# Shaping a nanobody interface against an arylesterase

Target, an arylesterase from a Gammaproteobacteria bacterium: MLKKLFIFTLLSTLISCGDTAKLQALDSNATILAFGDSLTYGTGSSRNNAYPAVLQRLTGHNIINAGIPGEISSKGLSRLPGLIHQYQPDLIIICHGANDILRKLDLNQTKHNLQQMIDNARDNNSQVILVGVPEFGLFLDTSPIYEMLAAENNIPIETDALSDILSKNSLKSDHIHPNSKGYQILAEKIELLLQQSGAIAAD

Starting nanobody: QVQLQESGGGLVQPGGSLRLSCAASGSIFSLSYVGWYRQAPGKQREPVAISFPSGLILYAEPVKGRFTISRDNAQNKVYLQMNSLKPEDTAVYYCWLRDRAGGASSWGQGTQVTVSS

Folding the sequences together gives this model.
């Protein structure tokens, strides 16, 4: 009896240690800003099949697609405050830094720019989640900067969806962009993350 | 199968120094991300310092300027020099390796670092 209680306690502790940082629940009329580059814009597909549009259909929340193809994180950092003032989002999805990685820019600077985006969002009462971006080589491992940022800021992260999608020819339109099916999967993974974080209701 | 063995933890006063060492076997170490994570009681495990195969190094913000990671690809070892230690550095420190071929992360058993007066 006592041994069974210790086993349940240990198992409960492992479950309660939580794999996902927690967010406050969004109101039904909340606005979500999808912020990023071509992976947010929907390059390789259409705007109606980009992950923000798919996610809007899945969740019913207002989701603004603020993707700019080709944008590097320093330019994104400069652009974000204007978008925050314009849309006053309750949550920002940051999927950025891919062009820094492709151009082999200094990832210490990329990490700094992403940190400043998180700070800007939180200073203006927006919650934040991250989407991990791969290292775009022979092997599509997610760059470690995203896990570092998520841990340092205690925010939810979708770590591997993009690397998994871009490793499968059936899910991509070119070597760095999903096709419509890939964007559907990305949106579904983000929806799950929002559910697991408590931002939206689980099915 | 990768195996990681840490050493060098211990008890130290604030402002003190420790050097952690980790020996790796069973991997292509020179092609791997290697580094250090830590877990304080009641907190989630967090990255501390990561050495890329390319030679790029990233530090978590709380440790920048105080900690230095280095790697020795010839001996399959990674080190963490920890200077100016603070009570908030108290944690179990884990050696970490991730194979760039898409493999899962591998973890050491952890070594306790305690910073207390």
């Amino acid at each position: 009896m006592l041994k069974k209680l210790f086993i349940f306690t240990l198992l409960s502790t492992l479950i309660s240690c939580g794999d996902t940082a927690k967010l406050q629940a969004l109101d039904s009329n909340a606005t979500i800003l999808a912020f990023g580059d071509s992976l947010t814009y929907g390059t390789g597909s259409s705007r109606n099949n980009a992950y923000p549009a798919v996610l809007q259909r899945l969740t019913g929340h207002n989701i603004i697609n603020a993707g700019i193809p080709g944008e590097i994180s320093s330019k994104g950092l400069s652009r974000l405050p204007g978008l925050i003032h314009q849309y006053q989002p309750d949550l920002i999805i940051i999927c950025h830094g891919a062009n820094d990685i492709l151009r082999k820019l200094d990832l210490n600077q990329t990490k700094h720019n992403l940190q400043q985006m998180i700070d800007n969002a939180r200073d203006n009462n927006s919650q934040v989640i991250l989407v991990g971006v791969p290292e775009f080589g022979l092997f599509l491992d997610t760059s470690p900067i995203y896990e570092m940022l998520a841990a340092e800021n205690n925010i939810p992260i979708e770590t591997d969806a993009l690397s998994d999608i871009l490793s499968k020819n059936s899910l991509k339109s070119d070597h760095i962009h999903p096709n419509s099916k890939g964007y559907q999967i990305l949106a579904e993974k983000i929806e799950l993350l929002l559910q697991q974080s408590g931002a939206i209701a689980a099915d | 199968q990768v195996q990681l063995q840490e050493s060098g933890g211990g008890l130290v006063q604030p402002g003190g120094s420790l050097r952690l060492s980790c020996a790796a076997s069973g991997s292509i170490f020179s092609l791997s991300y290697v580094g250090w994570y830590r877990q304080a009681p009641g907190k989630q495990r967090e990255p501390v310092a990561i050495s890329f195969p390319s030679g790029l190094i990233l530090y978590a913000e709380p440790v920048k300027g105080r900690f230095t990671i280095s790697r020795d690809n010839a001996q399959n070892k990674v080190y963490l020099q920890m200077n100016s230690l603070k009570p908030e550095d108290t944690a179990v420190y884990y050696c970490w390796l991730r194979d760039r071929a898409g493999g899962a992360s591998s973890w050491g058993q952890g070594t306790q670092v305690t910073v207390s007066s």

Residues are numbered sequentially along each chain, not by an antibody scheme. The target site has a largely nonpolar helical patch, formed by L107, P144, I145 and M148, beside a loop carrying F139 and D141. The binder's CDR2 covers the patch, joined by Y33 of CDR1 and framework residue P47, while CDR3 reaches the loop.

All structures and binding outcomes here are computational predictions, not measurements. Each mutant is compared with the baseline, the best design up to that point.

## CDR2 and the helical patch

The first edit is I57E, at a binder position whose backbone hydrogen-bonds to target N108. The mutant ranks better and becomes the baseline. E57 only grazes N108, and binder F52 loses its contact with target L107, so the contacts do not explain the gain.

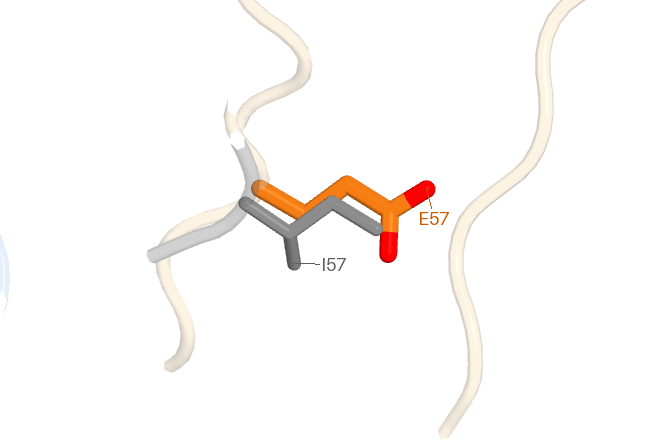
I57E, with no target residue near enough to draw; close-ups show the old side chain in gray, the new in orange and target residues in blue. Each close-up shows one of several predicted models, with close polar atoms joined by dashes; only those that persist from model to model count as bonds in the text.

L58S replaces a binder leucine that rests against target N108, I145 and M148. This is predicted to be very damaging, and L58 stays. The mutant cannot be placed reliably on the target. A small, polar serine probably leaves the nonpolar surface of I145 and M148 poorly covered.

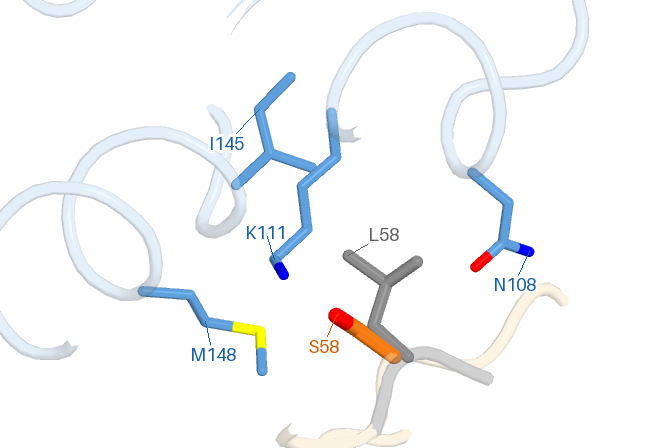
L58S laid onto the earlier design's pose, with target N108, K111, I145 and M148.

Binder I50 lies against target P144 and M148, and I50L moves the branch point of its side chain. The edit is expected to hurt and is dropped. No dependable binding arrangement emerges. Since both residues are hydrophobic and alike in size, the shape of isoleucine may be what matters.

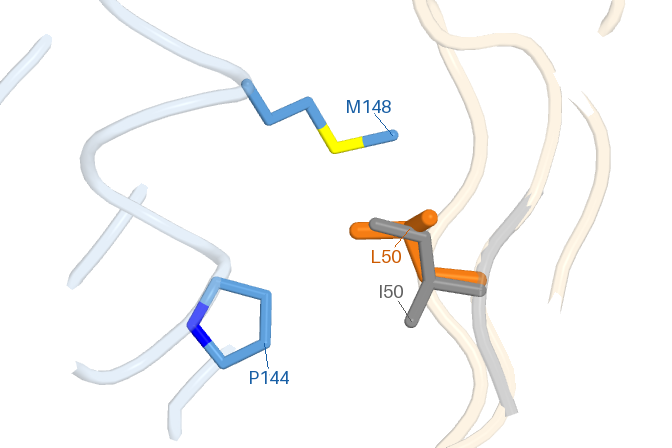
I50L beside target P144 and M148.

L56I makes the opposite exchange where the binder touches target L107. It is predicted to be tolerated, with no clear gain, so the baseline keeps L56. Isoleucine still reaches L107, which suggests that this contact is less particular about shape.

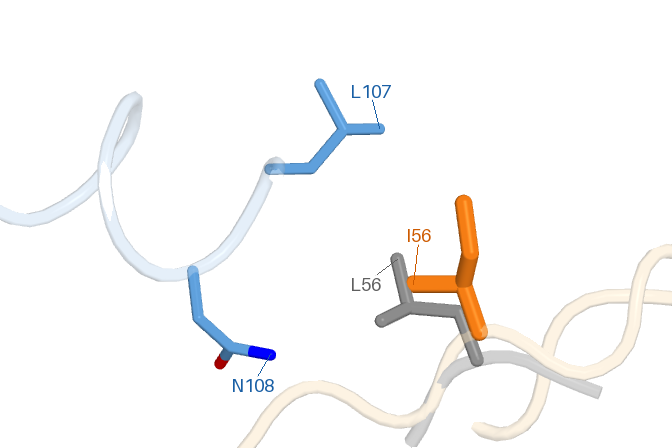
L56I with target L107 and N108.

## CDR3 and the edge of the site

G103R puts a long, positively charged side chain on a binder glycine that only brushes target D141. The edit is expected to enhance affinity greatly and is carried forward.

R103 lies along target D141, S163 and D164. It forms a salt bridge with D164 and hydrogen bonds to S167 and the backbone of S163. Arginine's reach and charge likely suit this acidic, polar surface. Elsewhere, binder F52 regains target L107, and the backbone of binder E57 bonds to N108. There are losses too: binder Y33 leaves target D141, and binder R98 gives up its bonds to T142 and E147.

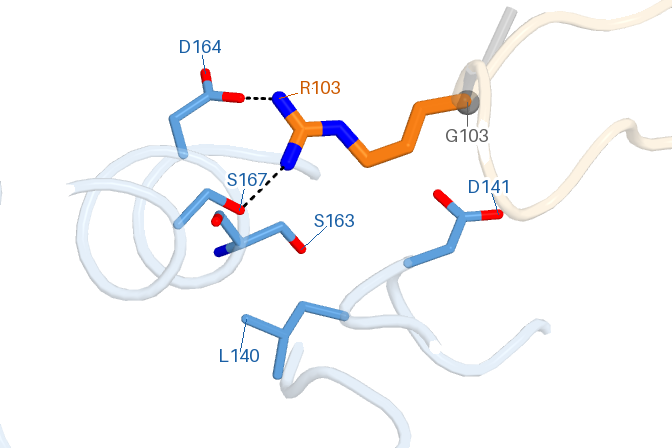
G103R among target L140, D141, S163, D164 and S167.

## CDR2 and CDR3 across the site

L58W places a bulky aromatic ring where the binder's leucine meets target N108, I145 and M148. The mutant ranks far worse and is set aside. Its position on the target is uncertain, but tryptophan is plausibly too large for the space that leucine fills.

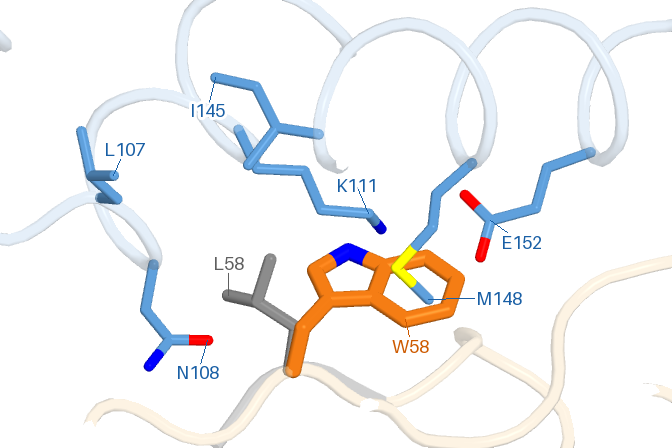
L58W laid onto the earlier design's pose, with target L107, N108, K111, I145, M148 and E152.

L58I changes the branching of the same leucine, which still faces target N108, I145 and M148. The ranking hardly moves, and L58 is retained. Isoleucine keeps those partners and adds target L107 and K111, so touching more residues need not improve a design.

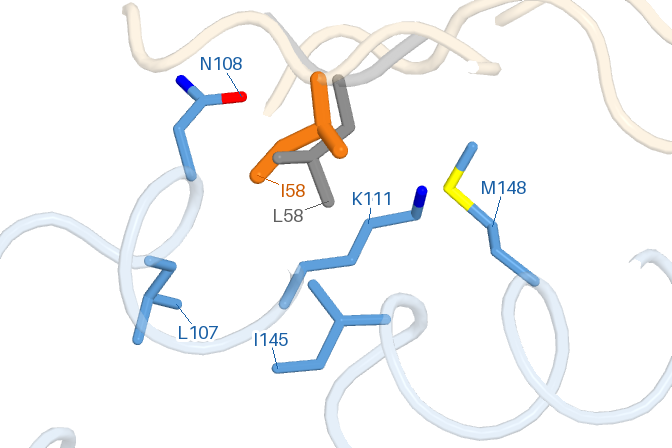
L58I with target L107, N108, K111, I145 and M148.

The next mutant is F52L/L56T/E57T/G102T. In the baseline, binder F52 touches target L107 and P144, binder L56 touches L107, the E57 backbone bonds to target N108, and G102 has no consistent partner. The combination is superior by the score and becomes the baseline.

L52 keeps only P144, T56 and T57 preserve their predecessors' contacts, and T102 remains unengaged. Binder Y33 now meets target D141 and hydrogen-bonds to the T142 backbone, while binder L58 trades target N108 for P144. Smaller CDR2 side chains may let the surfaces settle together differently, but no single edit can be credited.

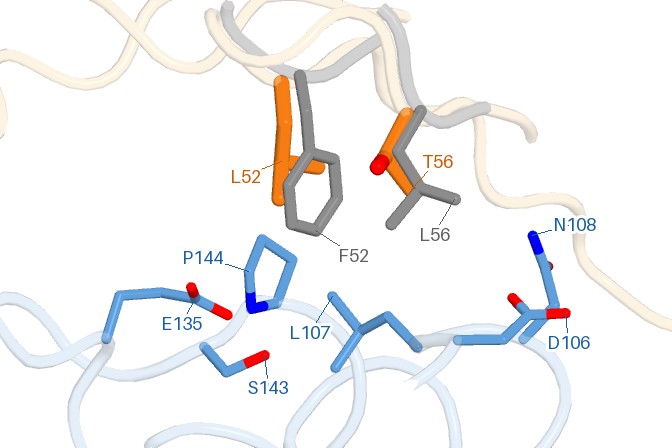
F52L and L56T near target L107, N108, E135 and P144.

Y59E/R98Y/R100N/A101T spans both binder loops. Y59 has only glancing contact with target K111, M148 and E152. R98 forms salt bridges with target D141 and D160, R100 lies against target F139 and D141, and A101 touches F139. Together the edits are expected to reduce affinity sharply, and none is kept.

Y98 and N100 still touch the target loop, but the salt bridges are gone, T101 loses F139, and E59 stays peripheral. Binder R103 gains a hydrogen bond to target S163 but loses the one to S167, along with its close fit against D141 and S163. Making the binder more negative near an acidic surface is a likely cause, although the edits cannot be separated.

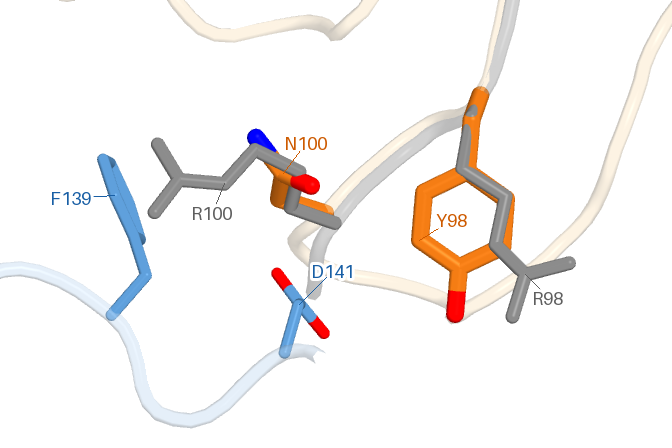
R100N and R98Y with target F139 and D141, the old binder laid onto the new pose.

## Around target P144

L58I returns in the current baseline, where the binder's leucine contacts target L107, P144, I145 and M148. This time it is inferior by the score, and leucine stays. I58 picks up target K111 but misses P144, a contact leucine did not have in the earlier comparison. That may explain why the same edit fares differently once its neighbours change.

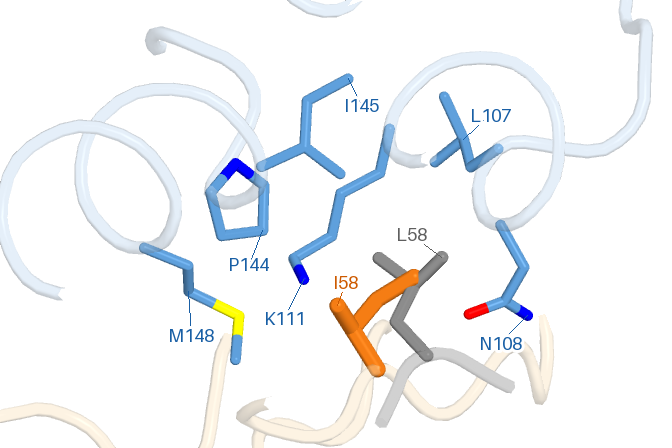
L58I among target L107, N108, K111, P144, I145 and M148.

Y33F removes the hydroxyl from a binder tyrosine that touches target D141 and P144 and hydrogen-bonds to the T142 backbone. Predicted affinity is essentially unchanged, and Y33 remains. F33 loses the hydrogen bond but keeps D141 and P144 and adds target E135. Binder R100 gains a salt bridge to E135, while binder L52 leaves P144. Either the hydroxyl contributes little or the new contacts offset its loss.

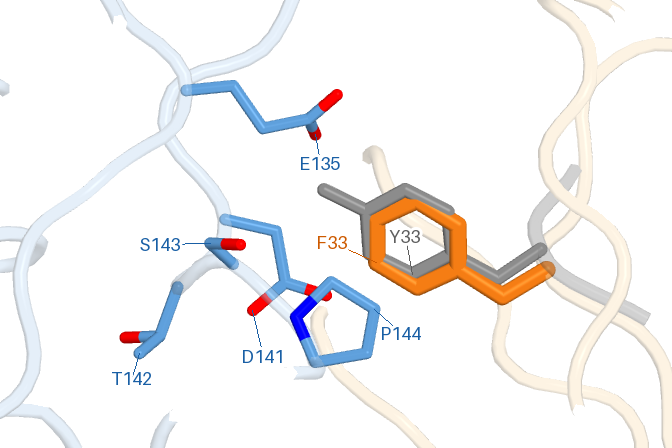
Y33F with target E135, D141, T142, S143 and P144.

L52F/L58N/D99L/R100H again alters both loops. Binder L52 and L58 share target P144, with L58 also covering L107, I145 and M148. Binder D99 skims target D141, and R100 rests on F139 and D141. The set is expected to hurt badly and is discarded. No trustworthy complex is predicted. A polar asparagine over the nonpolar patch is a reasonable suspect, given L58S, but the other edits may contribute.

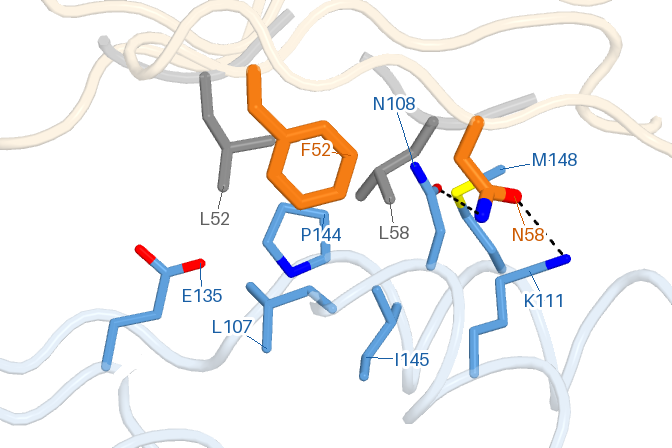
L58N and L52F near target L107, N108, P144, I145 and M148.

L58Y offers target L107, P144, I145 and M148 an aromatic ring in place of the binder's leucine. The mutant ranks far worse, leaving the baseline as it is. Y58 keeps all those partners and adds target N108, yet binder Y33 loses its hydrogen bond to T142 and binder T56 loses L107. The larger ring probably fits only at its neighbours' expense.

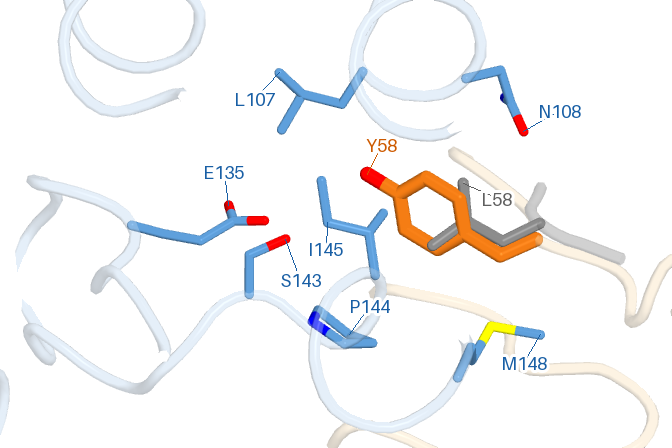
L58Y with target L107, N108, P144, I145 and M148.

## CDR3 near target D141

D99N removes a negative charge from a binder residue that makes only marginal contact with target D141. It is expected neither to help nor to hurt, and is not adopted. N99 is just as peripheral, which may be why the charge matters little.

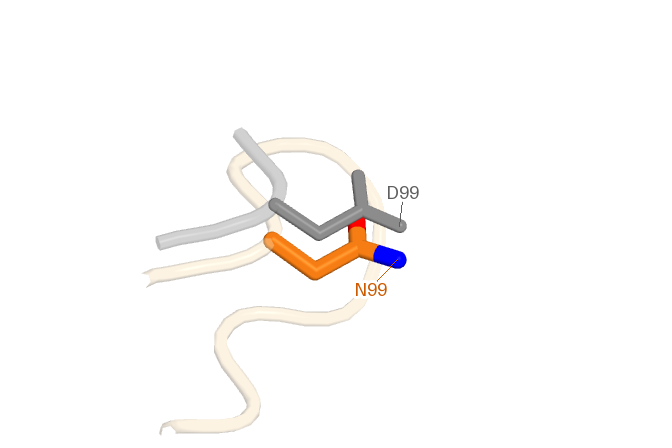
D99N, with no target residue close enough to be shown.

R103S shortens the binder side chain that spans target D141, S163, D164 and S167. The edit is predicted to be damaging, so R103 stays. Serine hydrogen-bonds to D141 but loses the other partners, and a renewed salt bridge from binder R98 to target E147 does not make up the difference. Like glycine, serine seems to lack the reach and charge to engage D164.

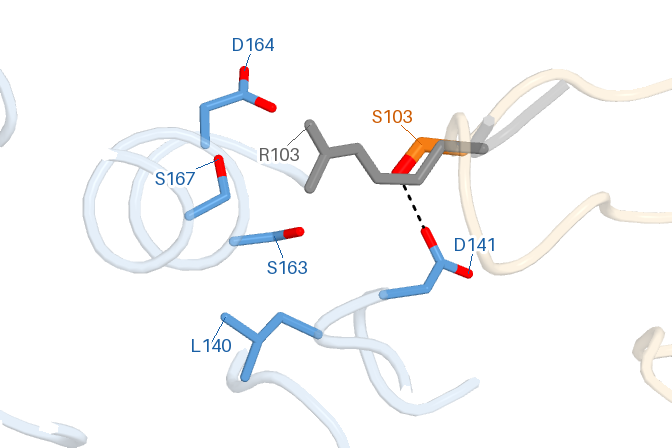
R103S with target L140, D141, S163, D164 and S167.

## The interface as a whole

The best design carries F52L/L56T/I57T/G102T/G103R relative to the start. It ranks far better than the starting nanobody, and its interface is predicted with confidence.

Final sequence: QVQLQESGGGLVQPGGSLRLSCAASGSIFSLSYVGWYRQAPGKQREPVAISLPSGTTLYAEPVKGRFTISRDNAQNKVYLQMNSLKPEDTAVYYCWLRDRATRASSWGQGTQVTVSS

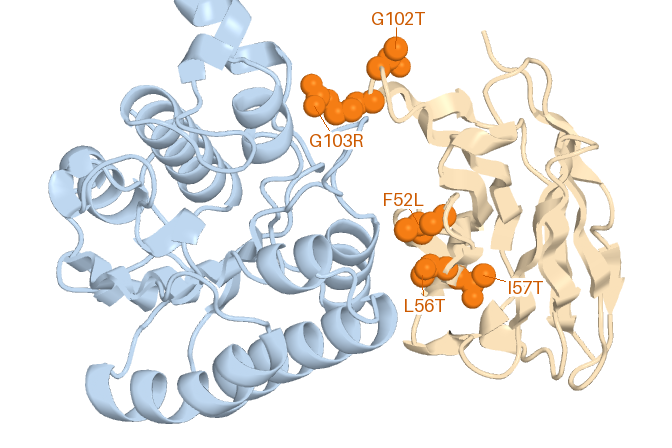
The final complex, with the target in pale blue, the binder in pale orange and side chains that differ from the start as orange spheres.

The predictions favor a binder that fits the helical patch closely and brings positive charge to the acidic residues beside it. Over the patch they prefer medium-sized aliphatic side chains, namely leucine at binder position 58 and isoleucine at 50. In CDR3 they favor R103, reaching target S163, D164 and S167. Keeping binder R98, R100 and A101 against the target's F139 and D141 loop also looks useful, though that evidence comes from a combined mutant.

There is more latitude at binder position 33, where tyrosine and phenylalanine rank alike, and for conservative changes at 56 and 99. The predictions argue against small polar or large aromatic residues at 58, and against stripping CDR3 of its arginines.